User: What surface of protein ninG does this antibody Fv cover?

Target: MSRKPSRKNLIKKLDNTFSQWIRLRYNKNEIAECVTCGKKDHWKKLQAGHFVGRKHYSTRWDQINVQVQCMGCNVFRYGEQYKFGLFINRTYGDGTTDELFKKSREIVKYMDEEIKDMINYYSELVEELK

Starting design: VH: EVQLVESGGGLVQPGGSLRLSCSASGFFLKYYDMHWVRQVPGKGLVWISFTDKKGREIAYADSVRGRFIISRDNAKNTLYLEMNNLRGEDTAVYYCARGRSYLKDWGQGTLVTVSS VL: DIQLTQSPDSLAVSLGERATINCKSSQSLFDEKTGKNRLNWYQQRPGQPPRLLIHWATTRYSGVPDRFSGSGFGTDFTLTITSLQAEDVAIYYCQQNYETPLTFGQGTKLEIK

This is the structural model for those sequences.
């Protein structure tokens, strides 16, 4: 019998794979740095924090909207949203946070096969970095 | 099943133009980086051009820069190579290939012959 | 541009025997950021498009028989085919992905002795 992954399971896999890439993409010897407080830790101990929340599929897997954060910033300090916004605009240019909010209001409905292609793409990036 | 099918090759005179197509099936082109690679019959492989999935990072071999244009139409799931001011040394089989760090899927190739 | 030189240009090997193909790069292909050597190997059988065999110098691509293996570091790389089969008659190319323009070796023709 062929296995048919549910849409929920595909989204979960993409979230996990994308999160791994976010935590790995700027690592040095498996160490990454929280963008809001500067804490350095092993990439597996860090998290992928969203500037605009995860419920907005148009920005859920956006490479600028998602950055590496320690648990302290992402969970206990509720994402450090002010510092996060400052980081984004400083790094990617003034007005980038406004553009992300505008993008987040776009309604995006991915087909299951598009989610599979995104999983494939980010899985290859992760494989390269491990 | 992933497939890439090139078309649009043929006989053309020096100075002429030709547009190659690479029809993709089994995946959505918009999520992948793509290349063109050519091979003169009886000779080795030569990389020609690259485009990232967004079409923002594009690169060309020096031998074709300014004459060839890589592009994509994601709605048609098709990659293109516009070839202008063709020369005899452009005679080759042209392949499209999918990949970033390595070229994991290749088309069958289409022959371009530039002859007076 | 990075030049890749393969040796030999051609070789003939008996069925079941071992074939060794070398690739030398004009500069190091070792990427310190990823810990990978950015060298790939392709097979091209007569009348067919190229087929990926090995990436990052040593990683066998999915579906490639385990008789194919890659080794090497920096500037010197080797493709090894053990227990040679008739379907292994092909031209083999190394290719670097360290920088653009991407470049291929000149190819090595493998024949049955």
């Amino acid at each position: 019998m062929s296995r048919k992954p549910s849409r929920k399971n595909l989204i979960k896999k993409l979230d996990n794979t994308f999160s791994q890439w976010i935590r790995l993409r700027y690592n040095k010897n498996e160490i990454a740095e929280c963008v809001t407080c500067g804490k350095k830790d092993h990439w597996k101990k860090l998290q992928a924090g969203h500037f605009v929340g995860r419920k907005h599929y148009s920005t859920r897997w956006d490479q600028i909207n998602v950055q590496v954060q320690c648990m302290g910033c992402n969970v206990f300090r509720y994402g450090e949203q002010y510092k996060f916004g400052l980081f984004i605009n400083r790094t990617y240019g003034d007005g980038t946070t406004d553009e992300l909010f505008k993008k987040s209001r776009e309604i995006v409905k991915y087909m299951d096969e598009e989610i599979k292609d995104m999983i494939n793409y980010y899985s290859e990036l992760v494989e390269e970095l491990k | 099943e992933v497939q890439l099918v090139e078309s649009g090759g043929g006989l053309v005179q020096p100075g002429g133009s030709l547009r190659l197509s690479c029809s993709a099936s089994g995946f959505f082109l918009k999520y992948y980086d793509m290349h063109w690679v050519r091979q003169v019959p009886g000779k080795g492989l030569v990389w020609i051009s690259f485009t990232d999935k967004k079409g923002r990072e594009i690169a060309y071999a020096d031998s074709v820069r300014g004459r060839f244009i890589i592009s994509r139409d994601n709605a048609k799931n098709t990659l293109y190579l516009e070839m202008n001011n063709l020369r005899g040394e452009d005679t080759a089989v042209y392949y499209c290939a999918r990949g970033r760090s390595y070229l994991k899927d290749w088309g069958q190739g289409t022959l371009v012959t530039v002859s007076s | 541009d990075i030049q890749l030189t393969q040796s030999p240009d051609s070789l003939a090997v008996s069925l079941g025997e071992r074939a060794t193909i070398n690739c030398k790069s004009s500069q190091s292909l070792f990427d310190e950021k990823t810990g990978k050597n950015r060298l790939n190997w392709y097979q091209q059988r007569p009348g067919q498009p190229p087929r990926l065999l090995i990436h990052w110098a040593t990683t066998r691509y999915s579906g490639v028989p385990d008789r194919f293996s890659g080794s090497g570091f920096g500037t010197d790389f080797t493709l090894t085919i053990t227990s040679l089969q008739a379907e292994d008659v092909a031209i083999y190319y190394c290719q670097q992905n360290y920088e653009t323009p991407l470049t291929f070796g000149q190819g090595t023709k493998l024949e049955i002795k």

Model: It covers an acidic helix near the target's C-terminus. Heavy CDR-H1 lies over target E114 and D117, while heavy CDR-H3 and the light chain meet the stretch from E124 to K130. Numbering is sequential along each chain, and antibody residues are marked heavy or light. All structures and outcomes here are model predictions, not experimental results.

User: How does heavy M34F change affinity for the target?

Model: It is predicted to raise it, and this design becomes the current lead. Neither side chain at this CDR-H1 position keeps contact with the target. However, heavy D33 now packs and hydrogen-bonds with target Y121, and heavy Y102 hydrogen-bonds to target E127, while heavy R100 loses its packing against target L125. The ring may act indirectly by repositioning the loops.

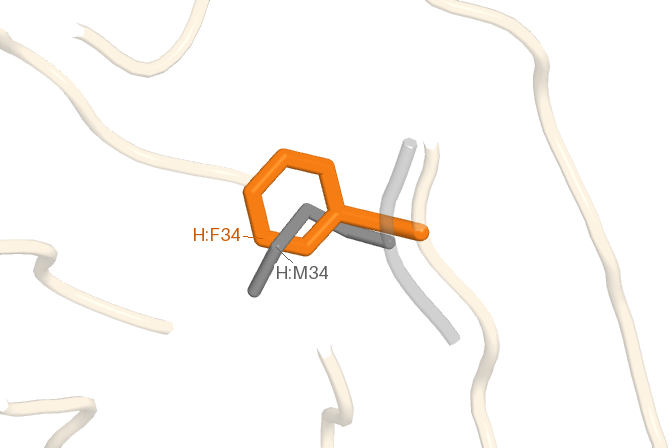
Heavy M34F, with the old side chain gray and the new one orange; target residues, otherwise blue, are too distant to appear. Throughout, dashed lines are the polar contacts of just the one model drawn; some don't hold up in repeat predictions, and the text doesn't count them.

User: Suppose heavy Y32F is added. Does that make a poorer binder?

Model: No, a better one by prediction, so the edit joins the current lead. This CDR-H1 ring still rests against target D117, N120 and Y121, though its hydrogen bonds to D117 disappear. Heavy K104 gains one to target N120. The site seems to value the ring, while the hydroxyl may not repay the cost of leaving water.

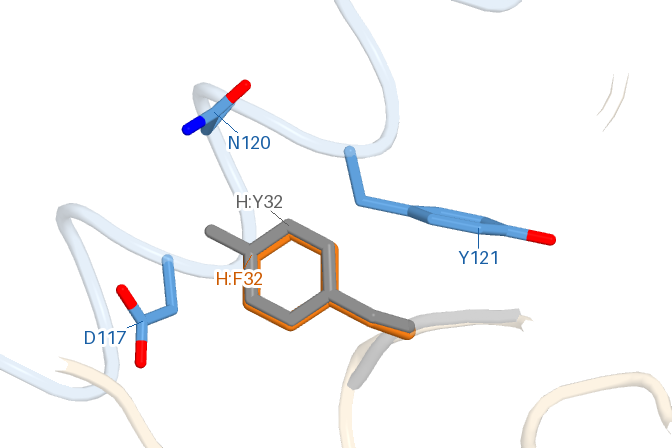
Heavy Y32F beside target D117, N120 and Y121.

User: How would heavy Y31V change engagement with the target?

Model: Modelled engagement is about unchanged, and the current lead stays. The CDR-H1 tyrosine hydrogen-bonds to target E114 and lies against E114, D117 and M118. Valine gives up E114 but reaches target Y121. Heavy K30 gains a salt bridge to E114, and heavy K104 loses its bond to target N120. These exchanges may cancel.

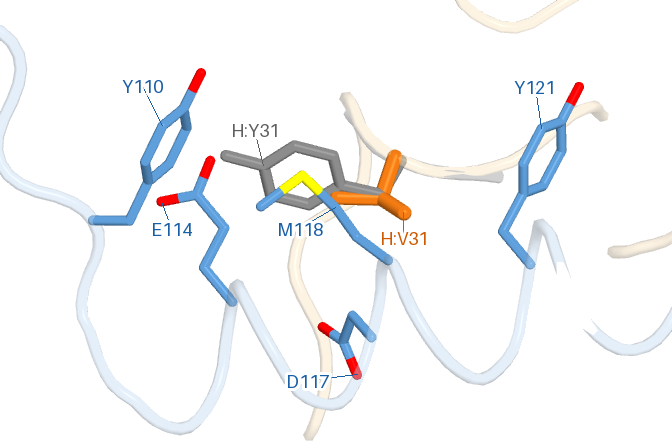
Heavy Y31V with target Y110, E114, D117, M118 and Y121.

User: After light R38M, does the binder attach better?

Model: No, it is predicted to attach far less well, and the edit is dropped. The CDR-L1 arginine forms a salt bridge with target E128, which methionine only grazes. An uncharged side chain probably leaves that carboxylate short of an important partner.

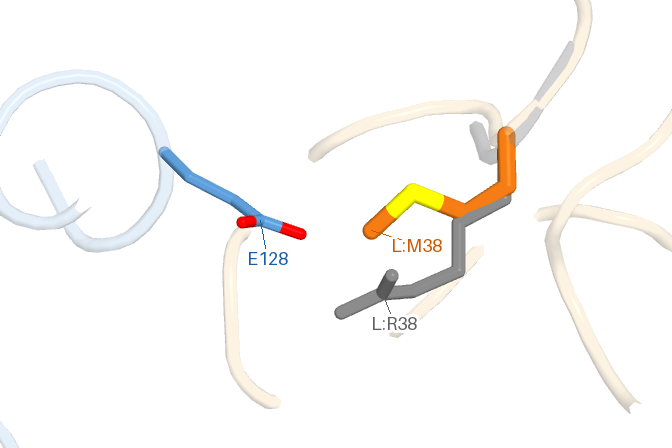
Light R38M beside target E128.

User: Is light K33H likely to harm binding?

Model: Yes, the predicted harm is large, so lysine stays. Neither residue at this CDR-L1 position holds a target contact, although heavy Y102 stops packing against target E124. Losing positive charge near an acidic surface could matter, but the contacts do not explain so large an effect.

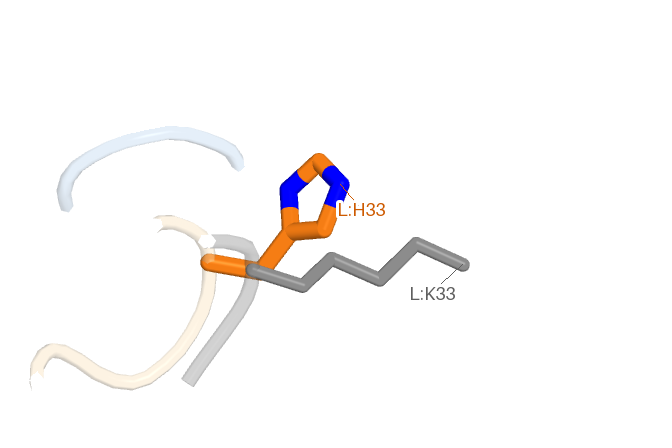
Light K33H, with no target residue near enough to show.

User: What does light L29V do to affinity?

Model: Predicted affinity is about the same, so the current lead stands. Neither leucine nor valine engages the target from this CDR-L1 position, and the loop apparently accommodates the smaller hydrophobic side chain.

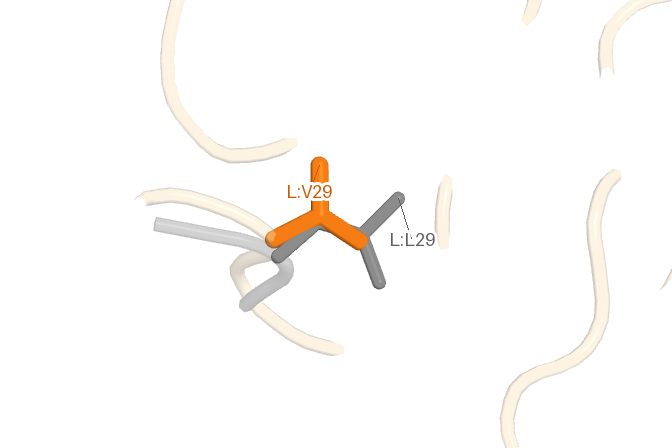
Light L29V, with no target residue within drawing range.

User: With heavy Y102F, would the binder be poorer?

Model: No, it is expected to be about as good, and the edit is not kept. The CDR-H3 ring still lies against target E124, but removing the hydroxyl ends a hydrogen bond to target E127. That bond seems to add little, perhaps because water can replace it.

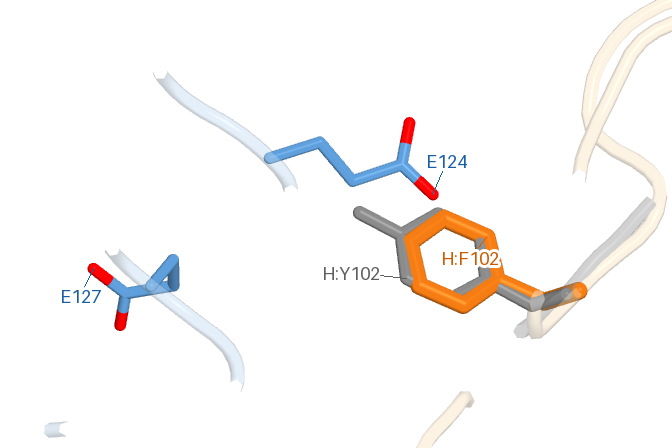
Heavy Y102F beside target E124 and E127.

User: How does heavy F27Y affect engagement?

Model: It greatly weakens modelled engagement, so phenylalanine remains. Either ring only brushes target D117, but heavy D33 loses its packing and hydrogen bond with target Y121, and heavy K104 loses its bond to target N120. Heavy K30 does gain a salt bridge to target E114. The added hydroxyl may disturb how CDR-H1 sits.

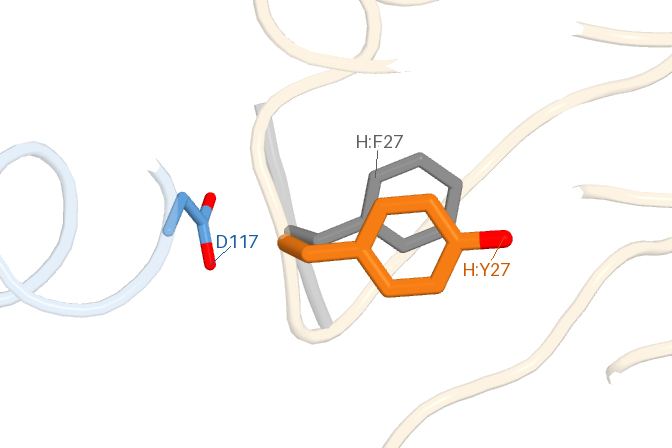
Heavy F27Y beside target D117.

User: Does the binder attach better with heavy R100G?

Model: No, predicted attachment is weaker, and the edit is set aside. The CDR-H3 arginine only skims target E124 and L125, and glycine keeps no contact. Heavy D33 again loses its hold on target Y121. Arginine may support the neighboring loop or supply useful charge, whereas glycine may loosen the backbone.

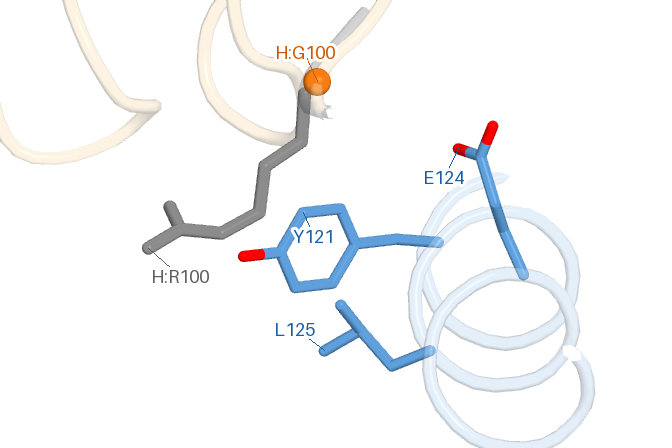
Heavy R100G with target Y121, E124 and L125.

User: Is heavy Y31F likely to be harmful?

Model: No, it is predicted to be neutral, leaving the current lead in place. Phenylalanine keeps the packing against target E114, D117 and M118 and adds Y110. The hydrogen bond to E114 goes, but heavy K30 forms a salt bridge there, possibly compensating as in the heavy Y31V trial.

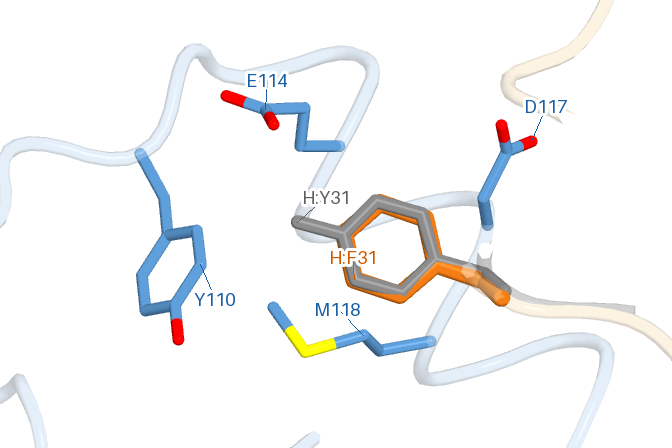
Heavy Y31F with target Y110, E114, D117 and M118.

User: How does heavy K54D change affinity?

Model: Computed affinity rises, and this design becomes the current lead. The CDR-H2 lysine has no lasting target contact, and aspartate only just reaches target Q63. Elsewhere, light T34 settles against target L129, while light K36 stops packing against target E128. The contacts offer no clear explanation, though aspartate might ease repulsion among the loop's basic residues.

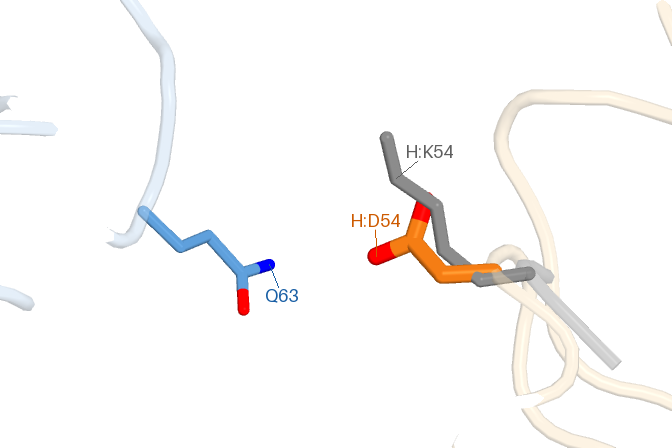
Heavy K54D beside target Q63.

User: Suppose this current lead carries heavy Y102F. Is it a poorer binder?

Model: No, about as good in the prediction, and tyrosine stays. Here the tyrosine hydrogen-bonds to target E124, and phenylalanine retains only the packing. Light K36 regains packing against target E128 but loses a bond to the E127 backbone, and light T34 loses its packing against target L129. Again the hydroxyl looks dispensable.

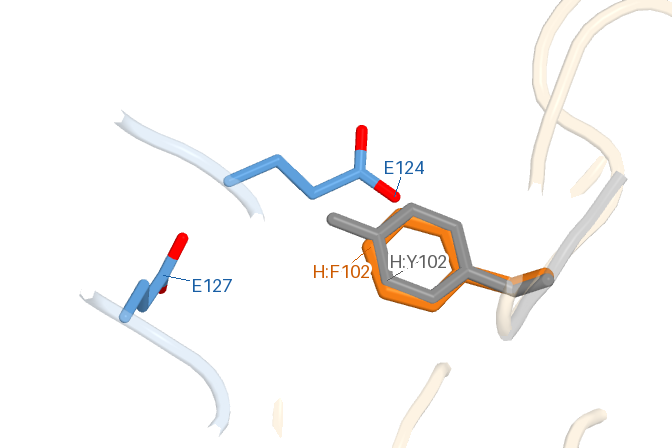
Heavy Y102F with target E124 and E127.

User: How would heavy Y31V change engagement now?

Model: Predicted engagement is much the same, so the edit is not carried forward. Valine again trades target E114 for Y121, while heavy K30 pairs with E114. Light K36 loses its bond to the target E127 backbone. A smaller hydrophobic residue appears sufficient here.

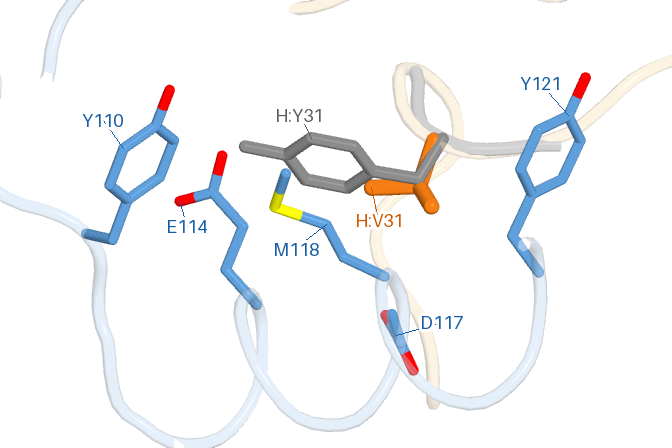
Heavy Y31V among target Y110, E114, D117, M118 and Y121.

User: After light T34G, is attachment better than before?

Model: No, it is modelled about as before, and the current lead holds. The CDR-L1 threonine rests against target E128 and L129, whereas glycine makes only glancing contact. Light K33 now packs against L129, and light K36 against E128 while losing its bond to the target E127 backbone. These neighbors may make up for the missing side chain.

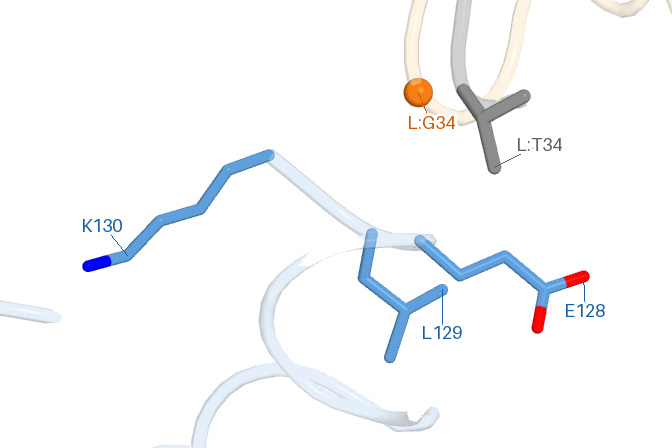
Light T34G with target E128, L129 and K130.

User: Which design is best overall?

Model: The one carrying heavy Y32F/M34F/K54D, which is predicted to bind far better than the start and has a confidently modelled interface.

Final design: VH: EVQLVESGGGLVQPGGSLRLSCSASGFFLKYFDFHWVRQVPGKGLVWISFTDKDGREIAYADSVRGRFIISRDNAKNTLYLEMNNLRGEDTAVYYCARGRSYLKDWGQGTLVTVSS VL: DIQLTQSPDSLAVSLGERATINCKSSQSLFDEKTGKNRLNWYQQRPGQPPRLLIHWATTRYSGVPDRFSGSGFGTDFTLTITSLQAEDVAIYYCQQNYETPLTFGQGTKLEIK

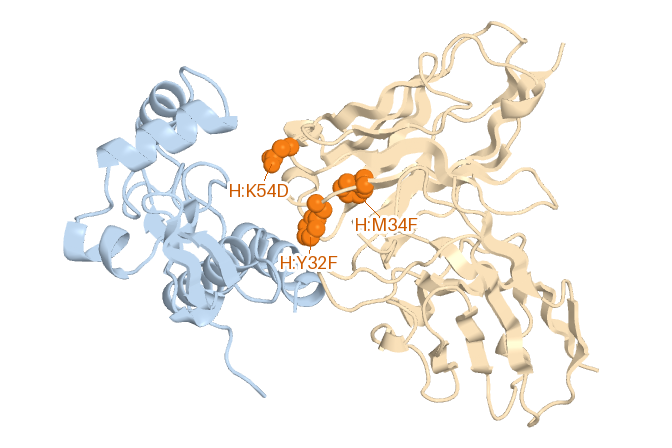
The whole final complex, with the target pale blue, the binder pale orange and heavy Y32F/M34F/K54D as orange spheres.

User: What does this target want from a binder?

Model: The predictions favor hydrophobic packing along the first part of the helix. Heavy F28 covers target M111, E113 and E114, and heavy F32 covers D117, N120 and Y121, where phenylalanine beats tyrosine. Heavy 31 accepts tyrosine, phenylalanine or valine, while heavy D33 and K53 hold target Y121.

Farther along, they favor positive and polar partners for the glutamates: heavy K104 for target E124, and light R38 and heavy S101 for target E128, with light W56 packed alongside. Of these, only light R38 is tested by an edit. Heavy 102 takes either tyrosine or phenylalanine.

Away from the main contacts, they favor phenylalanine at heavy 34 and aspartate at heavy 54. They argue against removing the light R38 salt bridge, and against light K33H, heavy F27Y and heavy R100G, even though those three positions have little or no direct contact with the target.